# Fitting an antibody to a Streptomyces HEAT repeat protein

A single phenylalanine is the only aromatic residue at our site on a HEAT repeat domain-containing protein from Streptomyces. Around it, helices mix leucines with charged and polar side chains, and an N-terminal loop adds more hydrophobic surface.

The target: MSRMPVSASLILEFVRNIAASDPRVRELAADQVTDLASSYSLTDGRVLTGVLATAALCEEDPAALEAQLNAIIQLGPLAEPDMVAILQALDVDELPGELGDYVRDILEG

The starting antibody Fv: VH: QVQLQESGPGLVKPSQTLSLTCSFSGFSLTSTLYSVGWIRQPSGKGLEWLAHILNDGIPFYNPSLKSRLTISKDTSKNQVSLKITSVTAADTAVYFCARAEYGEGLLFSWGQGTLVTVSS VL: DIQMTQSTSSLSASVGDRVTITCRASQSVGSALNWYQQKPGKAVKLLIYWADELESGVPSRFSGSGSGTDYTLTISSLQQEDFATYFCQQFRLSSWTFGQGTKLEIK

Predicted starting complex, target first:
Amino acid sequence: MSRMPVSASLILEFVRNIAASDPRVRELAADQVTDLASSYSLTDGRVLTGVLATAALCEEDPAALEAQLNAIIQLGPLAEPDMVAILQALDVDELPGELGDYVRDILEG
Amino acid sequence: QVQLQESGPGLVKPSQTLSLTCSFSGFSLTSTLYSVGWIRQPSGKGLEWLAHILNDGIPFYNPSLKSRLTISKDTSKNQVSLKITSVTAADTAVYFCARAEYGEGLLFSWGQGTLVTVSS
Amino acid sequence: DIQMTQSTSSLSASVGDRVTITCRASQSVGSALNWYQQKPGKAVKLLIYWADELESGVPSRFSGSGSGTDYTLTISSLQQEDFATYFCQQFRLSSWTFGQGTKLEIK
């Protein structure tokens, strides 16, 4: 009821920081997307999902990758199948720890 | 130059609502992650973050106090306000406002603080 | 929430001393940690962000280090203006929390 829509400027700041050169900044940005998961419009949720999925394809830092995949999970219905389909390009068997399970969960949901 | 100044009632009776205003100058928000926040410090104790509000109006609240807090802004006056409902003696503290960066949790320009005492 | 503990509430030192102030998090904060200085009658000042990055205008005798759960603020040669209270603060979670503070006093 009192939830305010996230501004385009804030969405663009998240997009910029998800692509930052410092992996600590990328990780934190993904967590900040998660913090506001209940506040996105359908359109903005789809944009963030696509950006996070694309970032995950290029991500070499395991903590940032986990944060990006968790953000997609927490976006829930906003993370539509066509926006996450590019994650099929990840080799889930080469992912550290339980991150392959995150990818399978995203692609199956 | 960045300046922030708190104003408040000084004395508030228990069960009433505490209202605080932060008036600021010397900055414009160049990133939507910049904000104004409120921090308090009871006498002889540590700092407690209360809330901040982004330039687009999105508020963030300390979860342990969220049911009692309301933060709002008036962009035309360069002011940010905080209300705390149902105050008790535990709310006696010095209240600071600060320019914050949500992205790195930075509280990088602080006001001098204003004392609020909750007493009958 | 992440609790931040500064186990030493007060520390006595002399001008010229090397001083180390510690901060421990209840879980890893991944270097998402800031240090602040508080003096009576003055605005609180940011010193260090991201555990080890020196804020503009802060003297180089201040440094930060640490990772995971354990962080330190070091003053390499204490000056008279450095007697103050120092707080750590985590920003790994949106519910920011501070340590209890360490007051640095003249010995």

Numbering runs sequentially along each chain, with antibody residues marked heavy or light. Every structure and outcome here is a computed prediction, untested by experiment. The starting antibody is our first lead.

## 1. Heavy Leu33Trp and Asp56Arg, light Glu53Arg

Suppose we introduce heavy Leu33Trp, heavy Asp56Arg and light Glu53Arg: what happens to binding? Predicted binding falls sharply, so we keep the starting antibody.

There, heavy Leu33 rests against target Glu13, heavy Asp56 hydrogen-bonds to the side chain and backbone of target Ser7, and light Glu53 grazes target Arg24. The variant cannot be placed reliably. Lost hydrogen bonds, tryptophan's bulk or repulsion between arginines could each contribute.

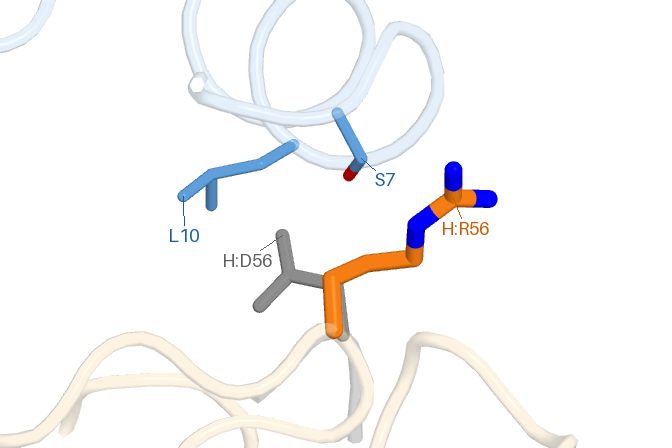
Heavy Asp56Arg is overlaid on the earlier pose, with the old side chain gray, the new one orange, and target Ser7 and Leu10 blue. Throughout, dashed lines are the polar contacts of just the one model drawn; some don't hold up in repeat predictions, and the text doesn't count them.

## 2. Heavy Leu54Ile and Tyr102Ala

Do heavy Leu54Ile and Tyr102Ala weaken the interaction? Yes, the prediction is far weaker, and both are dropped.

In the current lead, heavy Tyr102 lies against target Gln32, while heavy Leu54 just reaches target Leu10. No dependable pose emerges afterwards. Alanine may leave a gap, or isoleucine's branching may fit poorly; we cannot separate the two.

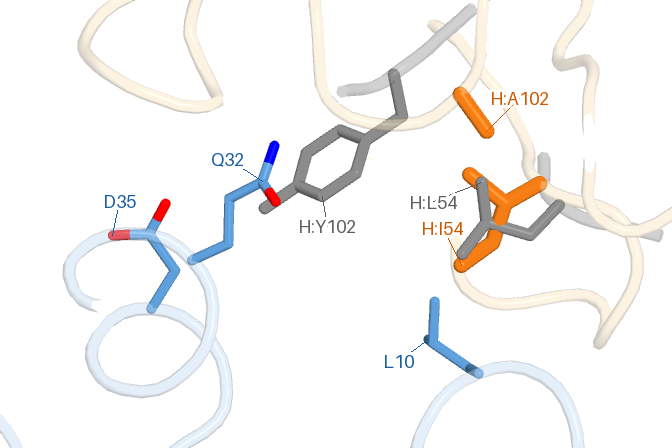
Heavy Tyr102Ala and Leu54Ile appear with target Leu10, Gln32 and Asp35.

## 3. Heavy Ser31Gly and Ile58Tyr

Is a design with heavy Ser31Gly and Ile58Tyr worse at binding than the current lead? No, it is predicted to be better, and it takes over.

In CDR-H2, heavy Ile58 meets only target Val6, whereas tyrosine spans Met4, Pro5, Val6, Ser7 and Leu10. The pose shifts, bringing heavy Pro59 onto target Met4 and taking heavy Phe60 off target Leu36. Heavy Gly31 gives up a faint contact with target Glu13. Broader coverage of the target's loop plausibly helps, although the glycine may contribute too.

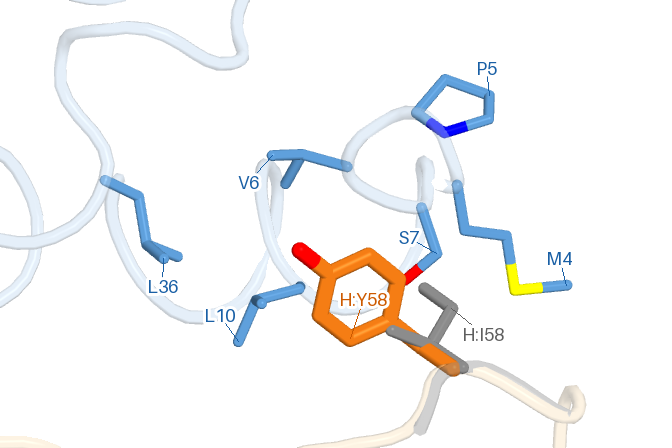
Heavy Ile58Tyr is shown in the new pose, old binder overlaid, with target Met4, Pro5, Val6, Ser7 and Leu10.

## 4. Heavy Leu29Ser

Would we regret ordering heavy Leu29Ser? No, modelled binding improves, and this becomes the current lead.

Neither residue at this CDR-H1 position steadily touches the target, and a hydrogen bond between the backbone of light Trp50 and target Arg24 disappears. The contacts do not explain the gain.

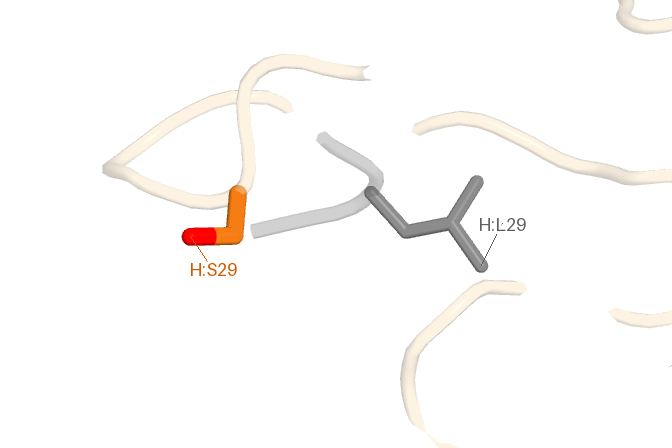
Heavy Leu29Ser is shown in the new pose, old binder overlaid, with no target residue close enough to draw.

## 5. Light Arg92Asn

What should light Arg92Asn do to complex formation? It is predicted to disfavour it strongly, so arginine stays.

Light Arg92, in CDR-L3, forms a salt bridge with target Asp31. The shorter, neutral asparagine only brushes target Asp35. The pose also moves, drawing heavy Tyr58 and Tyr102 off target Leu10. Losing the salt bridge to this acidic patch is a likely cause.

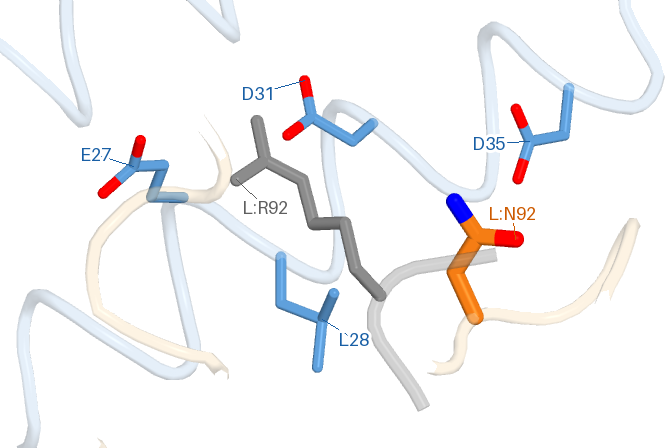
Light Arg92Asn appears with target Glu27, Leu28, Asp31 and Asp35.

## 6. Heavy Tyr58Phe

How would heavy Tyr58Phe change the interaction? Hardly at all, by the prediction, and we keep tyrosine.

Phenylalanine still covers target Met4, Pro5 and Val6, trading Leu10 for Leu36. In this pose, the ring seems to matter more than its hydroxyl.

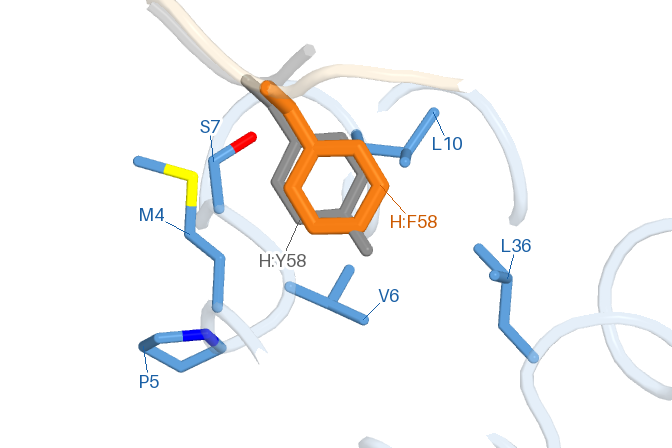
Heavy Tyr58Phe appears with target Met4, Pro5, Val6, Leu10 and Leu36.

## 7. Heavy Tyr58Asp, light Trp50Tyr

If we introduce heavy Tyr58Asp and light Trp50Tyr, what happens to binding? Computed binding drops steeply, and neither change is kept.

The current lead sets heavy Tyr58 against target Met4, Pro5, Val6 and Leu10, and light Trp50 against target Arg24, Val25 and Leu28. The variant has no trustworthy pose. A small, charged aspartate probably suits that first, hydrophobic patch poorly, though the light-chain change may share the blame.

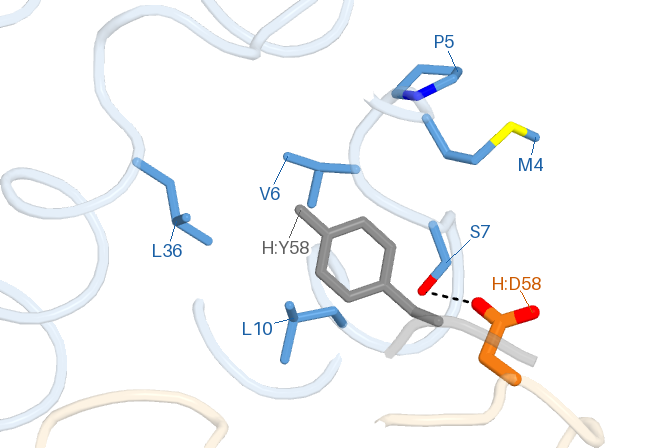
Heavy Tyr58Asp is drawn with target Met4, Pro5, Val6 and Leu10.

## 8. Heavy Tyr102Arg

Does heavy Tyr102Arg weaken the interaction? No, the modelled interaction is essentially unaffected, and the current lead stands.

This CDR-H3 tyrosine now lies on target Leu10 and Phe14. Arginine instead leans against target Glu13, while heavy Tyr58 gains a hydrogen bond to the backbone of target Met4. The gains may offset the losses.

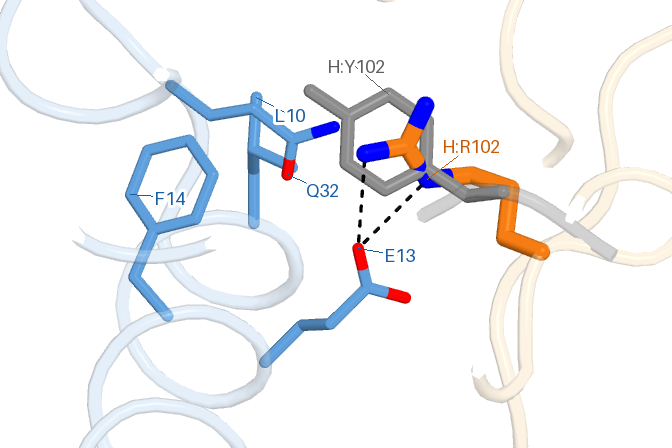
Heavy Tyr102Arg appears with target Leu10, Glu13, Phe14 and Gln32.

## 9. Heavy Pro59Leu

Is the heavy Pro59Leu design worse at binding than the current lead? No, they are predicted to be comparable, and proline stays.

Both side chains contact target Met4, so either nonpolar shape appears to serve beside the flexible methionine.

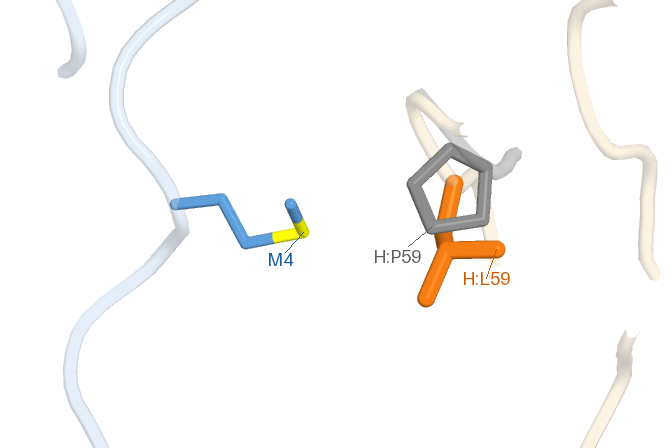
Heavy Pro59Leu is drawn beside target Met4.

## 10. Light Phe91Thr

Would we regret ordering light Phe91Thr? Not really; expected binding is about the same, though the change is not carried forward.

Threonine loses the ring's contact with target Leu28. As the pose shifts, heavy Tyr58 and Tyr102 leave target Leu10, but hydrogen bonds form from heavy Thr32 to target Glu13 and from heavy Tyr58 to target Ser39, perhaps compensating.

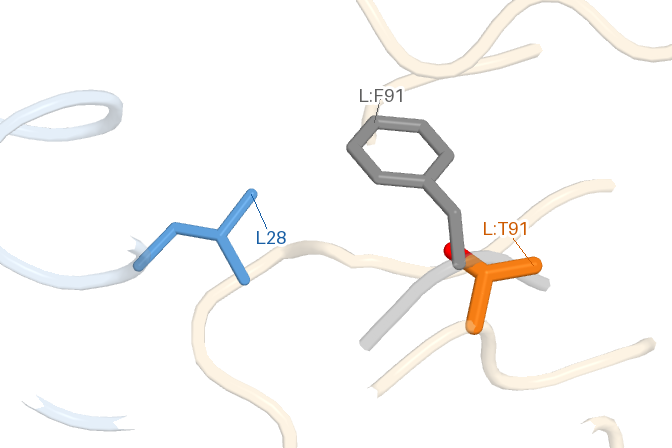
Light Phe91Thr is drawn beside target Leu28.

## 11. Heavy Leu33Ile and Tyr102Leu

What should heavy Leu33Ile and Tyr102Leu do to complex formation? They are predicted to favour it, and both join the current lead.

Heavy Ile33 keeps target Leu10 and Glu13 but releases Ser9. Heavy Leu102 gives up tyrosine's contacts with target Leu10 and Phe14, merely grazing Gln32. The antibody resettles: heavy Asp56 meets target Ser7, heavy Glu104 meets target Val25, and heavy Tyr58 hydrogen-bonds to target Ser39. Since both changed residues touch less, the benefit may lie in the overall fit.

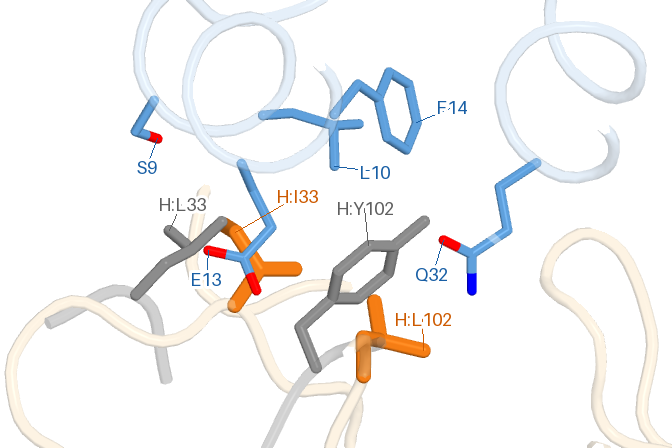
Heavy Leu33Ile and Tyr102Leu appear with target Ser9, Leu10, Glu13, Phe14 and Gln32.

## 12. Light Trp50Leu

How would light Trp50Leu change the interaction? The prediction suggests little difference, and tryptophan stays.

In CDR-L2, tryptophan rests on target Arg24 and Val25, whereas leucine scarcely reaches Arg24. The large ring seems dispensable in this design.

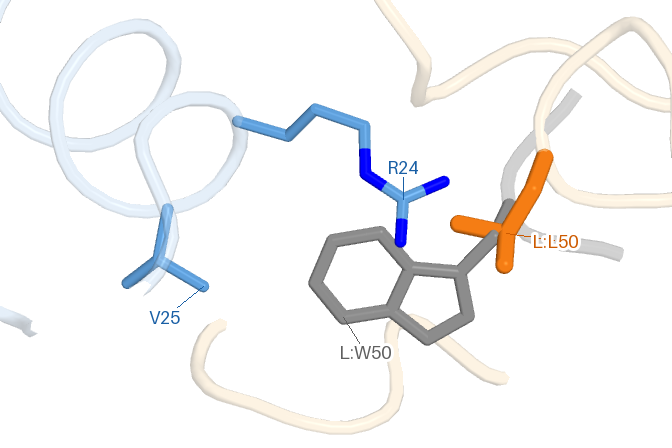
Light Trp50Leu appears with target Arg24 and Val25.

## 13. Heavy Val36Ile and Leu106Gly, light Phe91Gln

Suppose we introduce heavy Val36Ile, heavy Leu106Gly and light Phe91Gln: what happens to binding? Predicted binding increases, and all three are carried forward.

Heavy position 36 has no steady target contact before or after. Heavy Gly106 loses leucine's contact with target Leu28, which light Gln91 now skims. Elsewhere, heavy Leu102 gains target Glu13 and Phe14, and heavy Leu54 gains target Leu10, while heavy Glu104 leaves target Val25. Glycine might let CDR-H3 settle differently, but no single change can claim the credit.

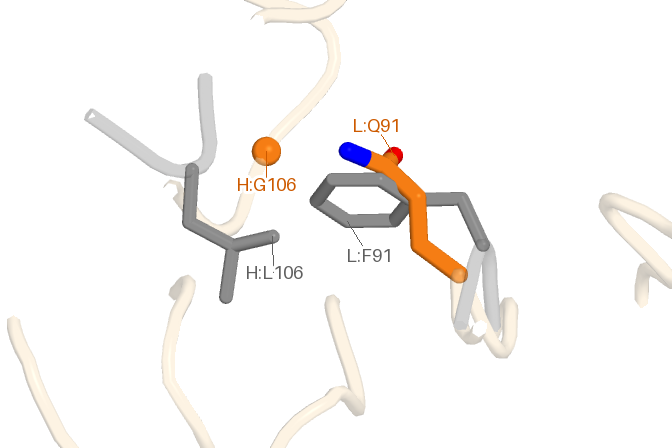
Heavy Leu106Gly and light Phe91Gln are shown in the new pose, old binder overlaid, with no target residue near enough to draw.

## 14. Heavy Tyr58Ile and Leu102Tyr

Do heavy Tyr58Ile and Leu102Tyr, both reversions, weaken the interaction? Yes, they are predicted to weaken it, so the current lead stands.

Heavy Ile58 still touches target Met4, Val6 and Leu36 but cannot hydrogen-bond to Ser39. Heavy Tyr102 adds target Leu10, yet heavy Leu54 loses it, and light Arg92 loses hydrogen bonds with target Asp31 and Gln32. The cost may come from removing one ring, accommodating the other, or both.

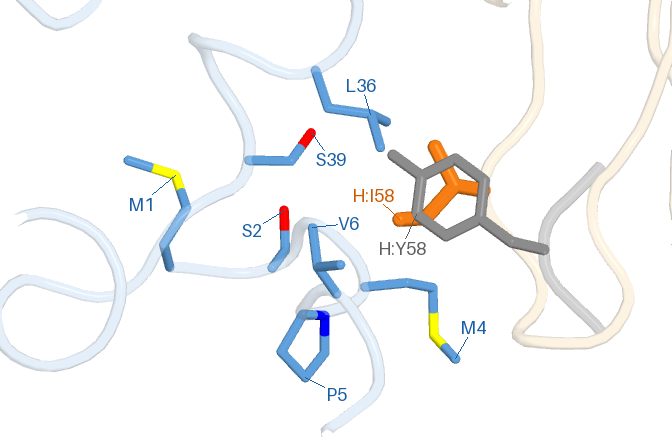
Heavy Tyr58Ile appears with target Met4, Pro5, Val6, Leu36 and Ser39.

## 15. Light Arg92Lys and Ser94Ile

Is a design with light Arg92Lys and Ser94Ile worse at binding than the current lead? Yes, it is computed to be worse, and both changes are dropped.

Light Arg92 forms a salt bridge with target Asp35 and hydrogen bonds with Asp31 and Gln32; lysine only rests against Asp31. Light Ile94 retains the backbone hydrogen bond to target Asp35 but now leans on Leu36, while heavy Tyr58 loses target Leu36 and Ser39. Positive charge alone may not replace arginine's branched hydrogen-bonding group, though isoleucine could also be displacing the tyrosine.

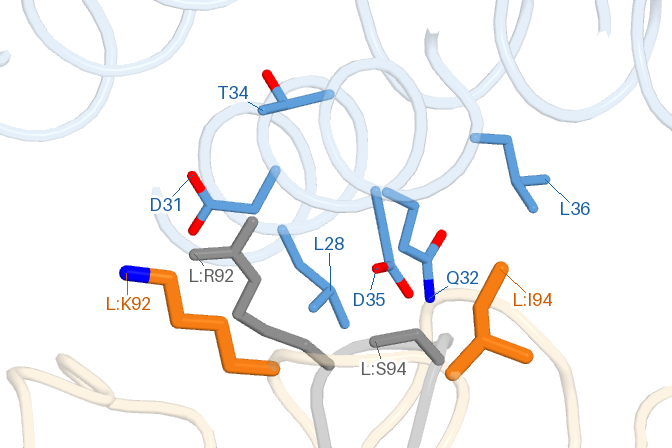
Light Arg92Lys and Ser94Ile appear with target Asp31, Gln32, Asp35 and Leu36.

## What does this target want from a binder?

Design 13 is the best overall, with far better predicted binding than the start. It carries heavy Leu29Ser, Ser31Gly, Leu33Ile, Val36Ile, Ile58Tyr, Tyr102Leu and Leu106Gly, plus light Phe91Gln.

Its sequence: VH: QVQLQESGPGLVKPSQTLSLTCSFSGFSSTGTIYSIGWIRQPSGKGLEWLAHILNDGYPFYNPSLKSRLTISKDTSKNQVSLKITSVTAADTAVYFCARAELGEGGLFSWGQGTLVTVSS VL: DIQMTQSTSSLSASVGDRVTITCRASQSVGSALNWYQQKPGKAVKLLIYWADELESGVPSRFSGSGSGTDYTLTISSLQQEDFATYFCQQQRLSSWTFGQGTKLEIK

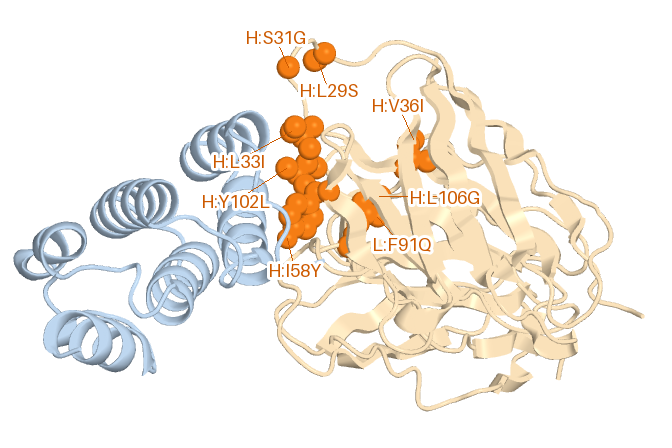
The whole final complex shows the target in pale blue, the binder in pale orange, and side chains that differ from the start as orange spheres.

Its interface is confidently modelled. The predictions favour an aromatic ring at heavy 58, against target Met4, Val6 and Leu36, and arginine at light 92, facing target Asp31 and Asp35. They also favour a combination of aliphatic side chains at heavy 33, 54 and 102, around target Leu10, Glu13 and Phe14. Heavy Asp56 hydrogen-bonds to target Ser7, and the backbones of light Leu93 and Ser94 do so to target Asp35.

Heavy 59 and light 50 and 91 appear more forgiving. The clearest thing to avoid is losing the salt bridge at light 92. Arginine at heavy 56, aspartate at heavy 58 and alanine at heavy 102 also deserve caution, although each appears only alongside other changes.